Interviewer: The target is a HEPN domain-containing protein from Pseudomonadota.

Target sequence: MAGLSAENRYDAAYKAIMQLSMLALHANGYRTLTSKPGRHQTAIQTLAQTVQWPAEKIWPLDALRKQRNLADYSGDVVPDSAVNACLENAIALRAHVHAWLQVNKPALLP

Starting minibinder: MSLEEERDRDVEELNRRLRAEDGEDYPPVSPSDFEPIPDVAQDSEFREMLEDYLTGRSGFRVLDEFERQ

Structure prediction before any mutation:
């Protein structure tokens, strides 16, 4: 058994993007409703307001969501370039959200 | 201003920003898509999410490995 496959690395990085997006939303005083469709899209879109993620950078994150949904549906292998794009975006978002919390909500950090 | 009025305003601003950039690809979000959290610091869901983030659990562990390459 090989280590983490491309699909598993993609899923983990994408999950980090979702966790960061939800964290940013919660830190701003809101949560999405689990009964509503499109929670992932909503979480990504709100980054422009919650942590002032540049609106032009919303596109790449939403493209990663669409790519993940397509791969799950088709069962096709996720290309390494998509895995790297997902990781790079997750790392950039993590740094941005952390800096935002430090400046805007330091009381929420331990 | 009530928590609901603040939410309505925040959602209106979000929709305006998204329309300015590319609102035609994304339907507007509704205030009813969100629930206010009155006390975020005491919210157990937020605390769990924050702990996962701070300790590098769940989806975050793969990021640390990638950064070290």
């Amino acid at each position: 058994m090989a280590g983490l496959s491309a699909e598993n690395r993609y899923d983990a990085a994408y999950k980090a993007i979702m966790q960061l997006s939800m964290l940013a939303l919660h830190a701003n005083g809101y949560r999405t409703l689990t009964s509503k469709p499109g929670r992932h899209q909503t979480a990504i879109q709100t980054l422009a307001q919650t942590v002032q993620w540049p609106a032009e950078k919303i596109w790449p994150l939403d493209a990663l969501r669409k790519q993940r949904n397509l791969a799950d549906y088709s069962g096709d292998v996720v290309p390494d370039s998509a895995v790297n794009a997902c990781l790079e975006n997750a790392i950039a978002l993590r740094a941005h959200v952390h800096a935002w919390l430090q400046v805007n909500k330091p009381a929420l950090l331990p | 201003m009530s928590l609901e009025e603040e939410r309505d305003r925040d959602v209106e601003e979000l929709n305006r920003r998204l329309r300015a950039e590319d609102g035609e690809d994304y339907p507007p979000v509704s205030p009813s898509d969100f629930e206010p959290i009155p006390d975020v610091a005491q919210d157990s869901e937020f605390r769990e999410m924050l702990e996962d983030y701070l300790t590098g659990r769940s989806g975050f562990r793969v990021l640390d490995e990638f950064e070290r390459q």

Designer: Every structure and every gain, loss or tie in binding here is computed rather than measured.

Interviewer: Binder Ile37 lies against target His26, Gly29, Tyr30 and Arg31, and binder Asp43 forms a salt bridge with that arginine. Can you tell me whether I37S with D43Y improves affinity?

Designer: No, predicted affinity drops. Ser37 keeps a backbone hydrogen bond to target Gly29 but leaves His26, which the new tyrosine touches instead. Reduced packing or the lost salt bridge could be responsible.

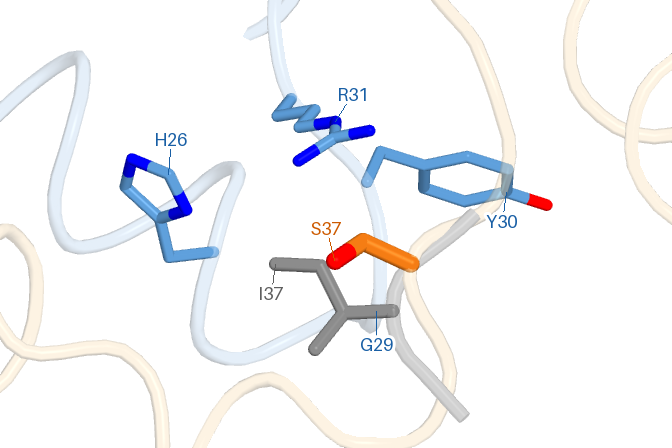
I37S beside target His26, Gly29, Tyr30 and Arg31, with the old side chain gray, the new one orange and target residues blue. Throughout, dashed lines are the polar contacts of just the one model drawn; some don't hold up in repeat predictions, and the text doesn't count them.

Interviewer: Binder Leu18 touches target Gln45, while binder Glu67 meets target Ile91 and pairs with Arg94. Do L18A and E67L strengthen the binder's hold?

Designer: No, modelled binding gets weaker. Ala18 hardly reaches the glutamine, and Leu67 keeps the isoleucine contact but cannot form a salt bridge. Either loss may matter.

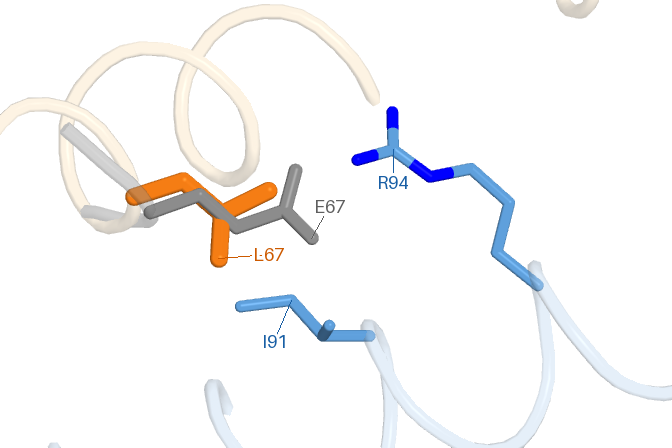
E67L beside target Ile91 and Arg94.

Interviewer: Binder Leu14 rests on target Thr46 and Gln49, and binder Met49 on target Met22, Leu23 and His26. How do L14S and M49L affect the bound state?

Designer: Its predicted stability is about the same. Ser14 has no lasting contact, while Leu49 adds target Gln19, so a loss and a gain may cancel.

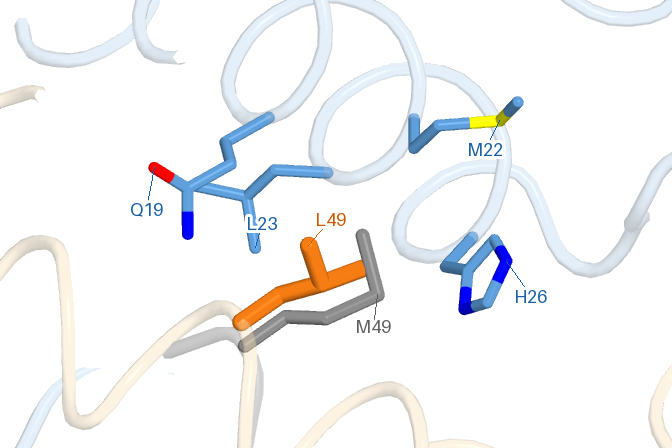
M49L among target Gln19, Met22, Leu23 and His26.

Interviewer: In the binder's third helix, Gly59 hydrogen-bonds through its backbone to target Gln19, and Val62 touches target Arg9, Ala12, Ala13 and Leu87. Do G59A and V62I make a weaker binder?

Designer: No, computed binding is essentially unchanged. Ala59 trades that bond for packing against target Lys15 and Ala16, and Ile62 swaps target Ala13 for Met1. The extra bulk seems merely to redistribute contacts.

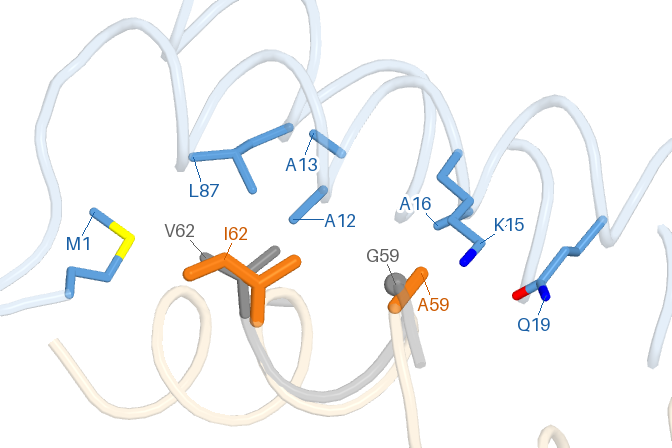
V62I and G59A near target Met1, Ala12, Ala13, Lys15, Ala16, Gln19 and Leu87.

Interviewer: Binder Ile37 sits by target His26 and Tyr30, and binder Phe60 covers target Ala16, Gln19 and Leu20. Does I37W with F60I improve affinity?

Designer: No, affinity is predicted to fall. Trp37 keeps its backbone bond to target Gly29 but no longer packs there. Ile60 leaves target Gln19 and gains a backbone bond to Arg94. Both remain hydrophobic, so shape may be the problem.

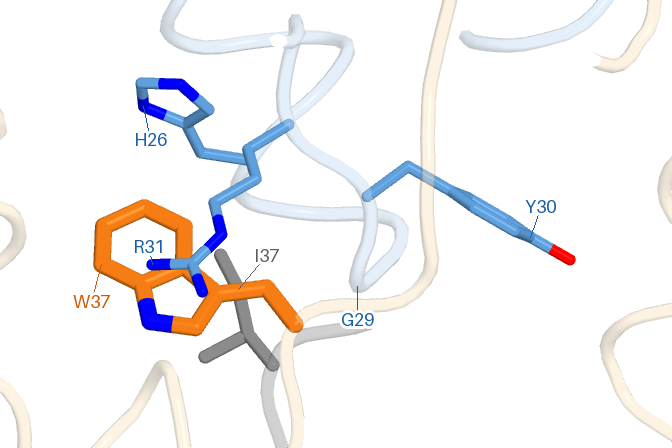
I37W beside target His26, Gly29, Tyr30 and Arg31.

Interviewer: Binder Ser58 hydrogen-bonds to target Lys15 and Gln19, and binder Met49 lies over target Leu23 and its neighbours. Do M49L and S58A tighten the hold?

Designer: No, modelled binding stays roughly where it was. Ala58 only touches the lysine, but binder Leu49 and Asp52 now reach target Gln19, perhaps compensating for the missing hydroxyl.

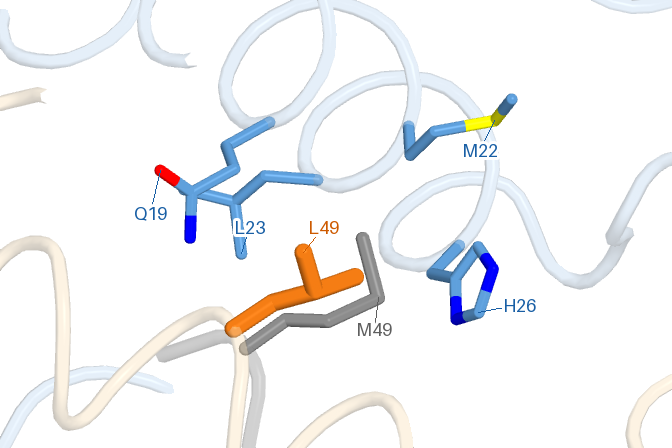
M49L with target Gln19, Met22, Leu23 and His26.

Interviewer: In the binder's first helix, Asp10 touches and hydrogen-bonds to target Tyr30, and Glu13 meets target Gln49. What do D10L and E13D do to the bound state?

Designer: They leave its computed stability much the same. Both new side chains only graze the target, suggesting that the original contacts contribute little.

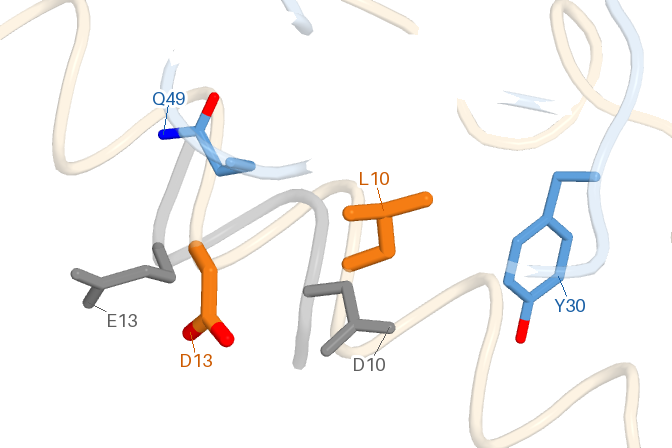
D10L and E13D near target Tyr30 and Gln49.

Interviewer: Binder Tyr26 contacts target Gln45 and Trp59 and hydrogen-bonds to Asp62, while binder Asp43 pairs with target Arg31. Do Y26F and D43N weaken binding?

Designer: No, predicted binding holds level. Phe26 loses the hydrogen bond but adds target Ile58, and Asn43 gives up the salt bridge. Neither polar interaction looks essential.

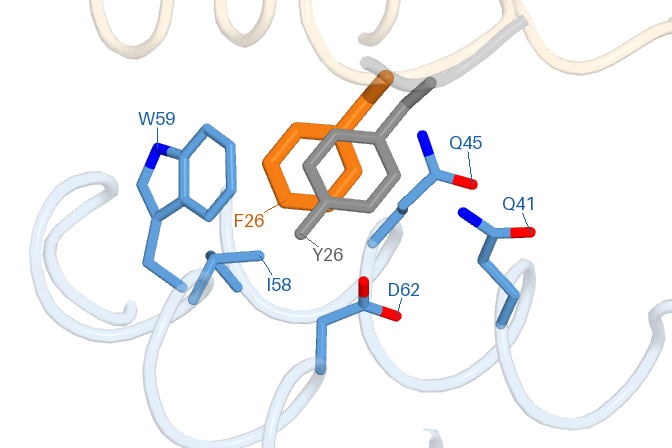
Y26F among target Gln41, Gln45, Ile58, Trp59 and Asp62.

Interviewer: Returning to binder Gly59 and its backbone bond to target Gln19, can you tell me whether G59A alone improves affinity?

Designer: No, expected affinity is steady. Ala59 meets target Ala12, Lys15 and Ala16, but the backbone bond disappears, as does binder Ser58's bond to the lysine. It looks like an even trade.

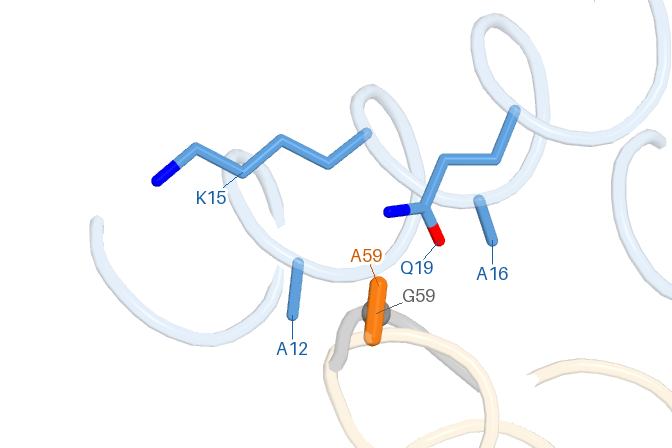
G59A beside target Ala12, Lys15, Ala16 and Gln19.

Interviewer: Asp22, late in the binder's first helix, lies against target Trp59. Does D22L strengthen the hold?

Designer: Yes, it strengthens predicted binding, and this becomes the best design so far. Leu22 touches target Ala55 and Ile58 as well as Trp59. That nonpolar patch probably suits leucine better than a carboxylate, which is costly to pull out of water.

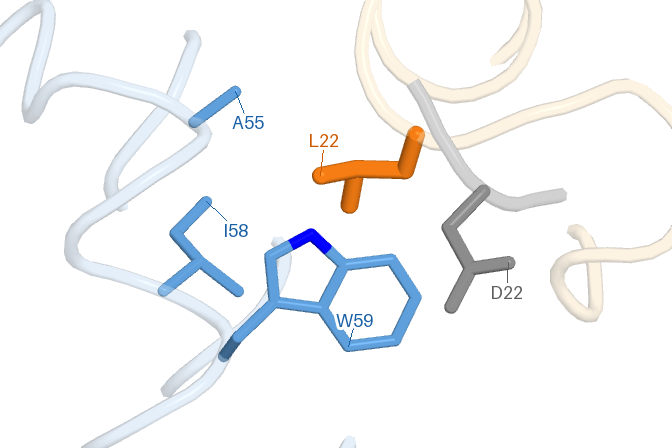
D22L beside target Ala55, Ile58 and Trp59.

Interviewer: Binder Asp10 still bonds to target Tyr30, and binder Glu45 touches target His26 and pairs with Arg31. With D22L in place, how do D10T and E45N affect the bound state?

Designer: The modelled complex is destabilised. Thr10 leaves the tyrosine for target Gln49, and Asn45 scarcely reaches either former partner. The lost salt bridge is a plausible cause, but the edits cannot be separated.

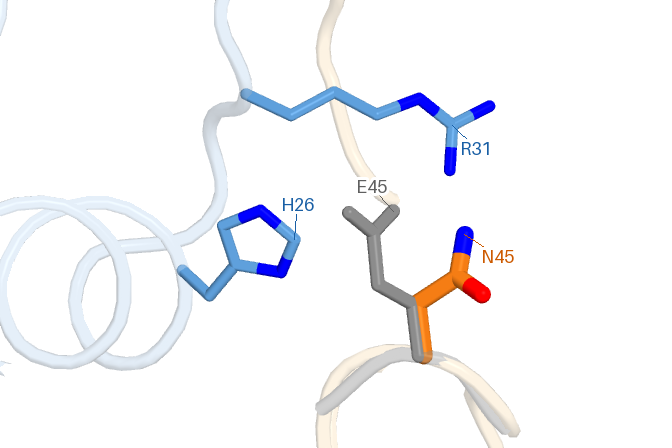
E45N near target His26 and Arg31.

Interviewer: Take binder Asp10, on target Tyr30, together with binder Met49, on target Met22, Leu23 and His26. Do D10F and M49L make a weaker binder?

Designer: No, a stronger one by prediction, so both join D22L in the best design so far. Phe10 spans target Leu25, Tyr30, Gln49 and Thr50, while Leu49 again adds target Gln19. The ring may fill space that leucine and threonine at position 10 do not. Earlier M49L variants are neutral, but neither edit appears alone, so the gain belongs to the pair.

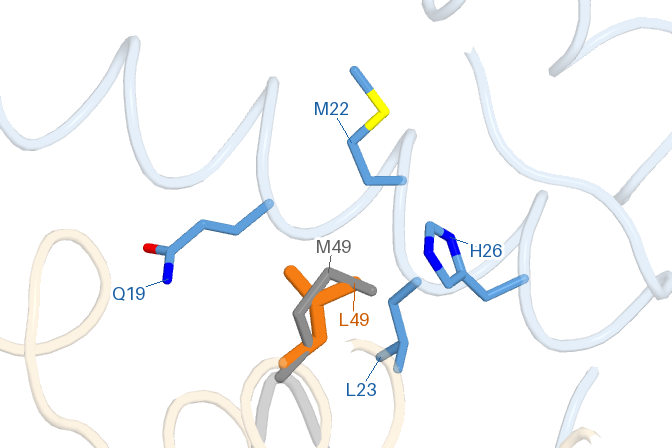
M49L against target Gln19, Met22, Leu23 and His26.

Interviewer: Phe34, in the binder's long loop, sits among target Leu25, Tyr30, Thr42 and Thr46, and binder Asp64 pairs with target Arg94. Does F34W with D64A improve affinity?

Designer: No, computed affinity drops. Trp34 loses target Thr42, and Ala64 makes no stable contact. The larger ring may fit poorly, the salt bridge may be missed, or both.

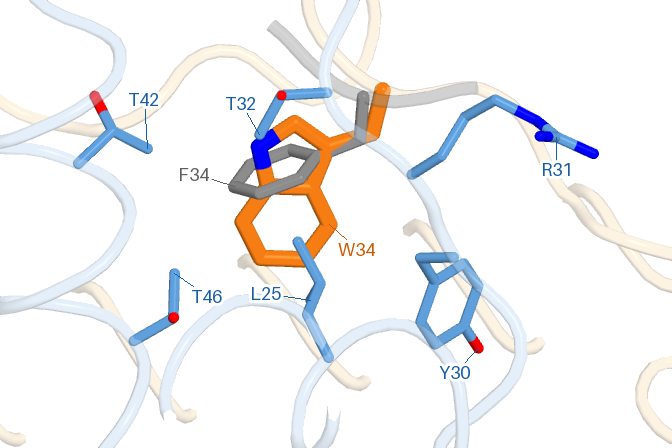
F34W among target Leu25, Tyr30, Thr42 and Thr46.

Interviewer: Binder Ser32 hydrogen-bonds to target Lys36, and binder Ile37 retains its place against target His26, Gly29, Tyr30 and Arg31. Do S32V and I37Y strengthen binding?

Designer: No, binding is predicted to weaken. Valine lacks serine's hydroxyl and loses the bond, while Tyr37 stops packing against target His26 and Gly29. Isoleucine may fit better than either small or aromatic replacements, though each comes with a second edit.

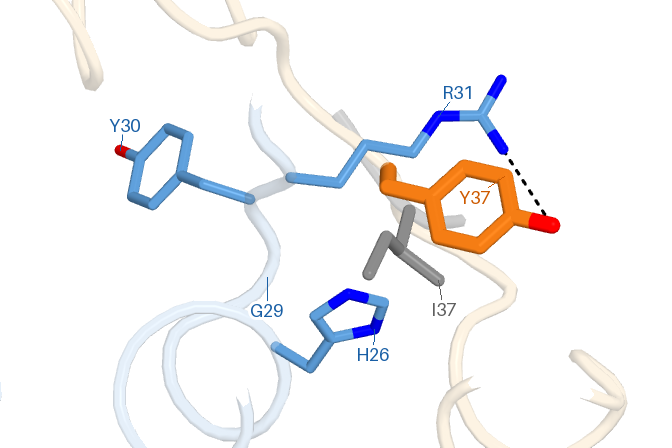
I37Y beside target His26, Gly29, Tyr30 and Arg31.

Interviewer: Binder Tyr53 touches target Leu20, Leu23 and Arg94 and hydrogen-bonds to His98, while binder Phe34 occupies the site by target Leu25 and Tyr30. How would you characterise the impact of F34L and Y53F?

Designer: The modelled bound state is stabilised, and both edits enter the best design so far. Phe53 keeps its packing without the hydrogen bond, and Leu34 keeps target Leu25, Tyr30 and Thr46 but loses Thr42. These contacts don't explain the gain or show which edit supplies it.

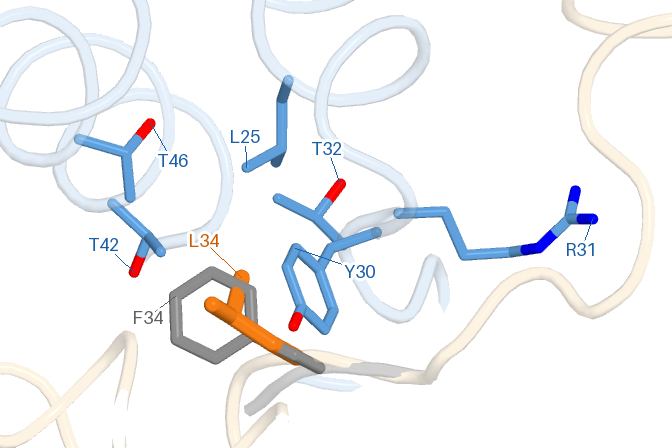
F34L among target Leu25, Tyr30, Thr42 and Thr46.

Interviewer: In the binder's second helix, Glu45 pairs with target Arg31, and Phe46 covers target Leu23, His26, Ala27 and Leu108. Do E45K and F46I make a weaker binder?

Designer: No, predicted binding is about unchanged, and neither is kept. Lys45 loses the salt bridge and Ile46 loses target Leu108, but binder Glu35 and Leu50 pick up those respective partners, which may compensate.

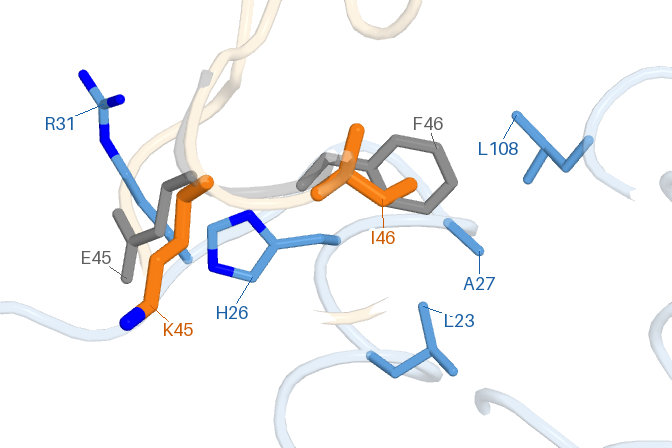
F46I and E45K near target Leu23, His26, Ala27, Arg31 and Leu108.

Interviewer: Which variant ranks highest overall?

Designer: The one carrying D10F, D22L, F34L, M49L and Y53F. It is predicted to bind far better than the start, with a confidently modelled interface.

Its sequence: MSLEEERDRFVEELNRRLRAELGEDYPPVSPSDLEPIPDVAQDSEFRELLEDFLTGRSGFRVLDEFERQ

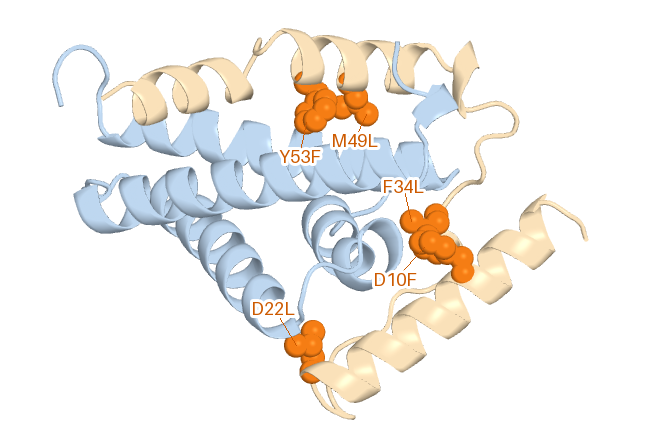
The whole final complex, with the target pale blue, the binder pale orange and side chains that differ from the start as orange spheres.

Interviewer: What does this target want from a binder?

Designer: The predictions favor well-fitted nonpolar side chains. The clearest case is binder Leu22 against target Ala55, Ile58 and Trp59. As pairs, they also favor binder Phe10 with Leu49, and Leu34 with Phe53, each pair covering the surfaces around target Tyr30 and Leu23. Binder Ile37 and Phe60 look worth keeping, while binder Leu63 and Phe66 cover target Ile91 but are never varied.

Around that packing, the predictions lean toward acidic side chains at binder positions 64 and 67, facing target Arg94, and a hydrogen-bonding Ser32 by target Lys36. They disfavor variants with serine or a large aromatic at binder position 37, tryptophan at 34 or alanine at 18, though all this evidence comes from paired edits. The hydroxyls at binder positions 26, 53 and 58 appear dispensable, and a salt bridge to target Arg31 seems expendable in some variants where another remains.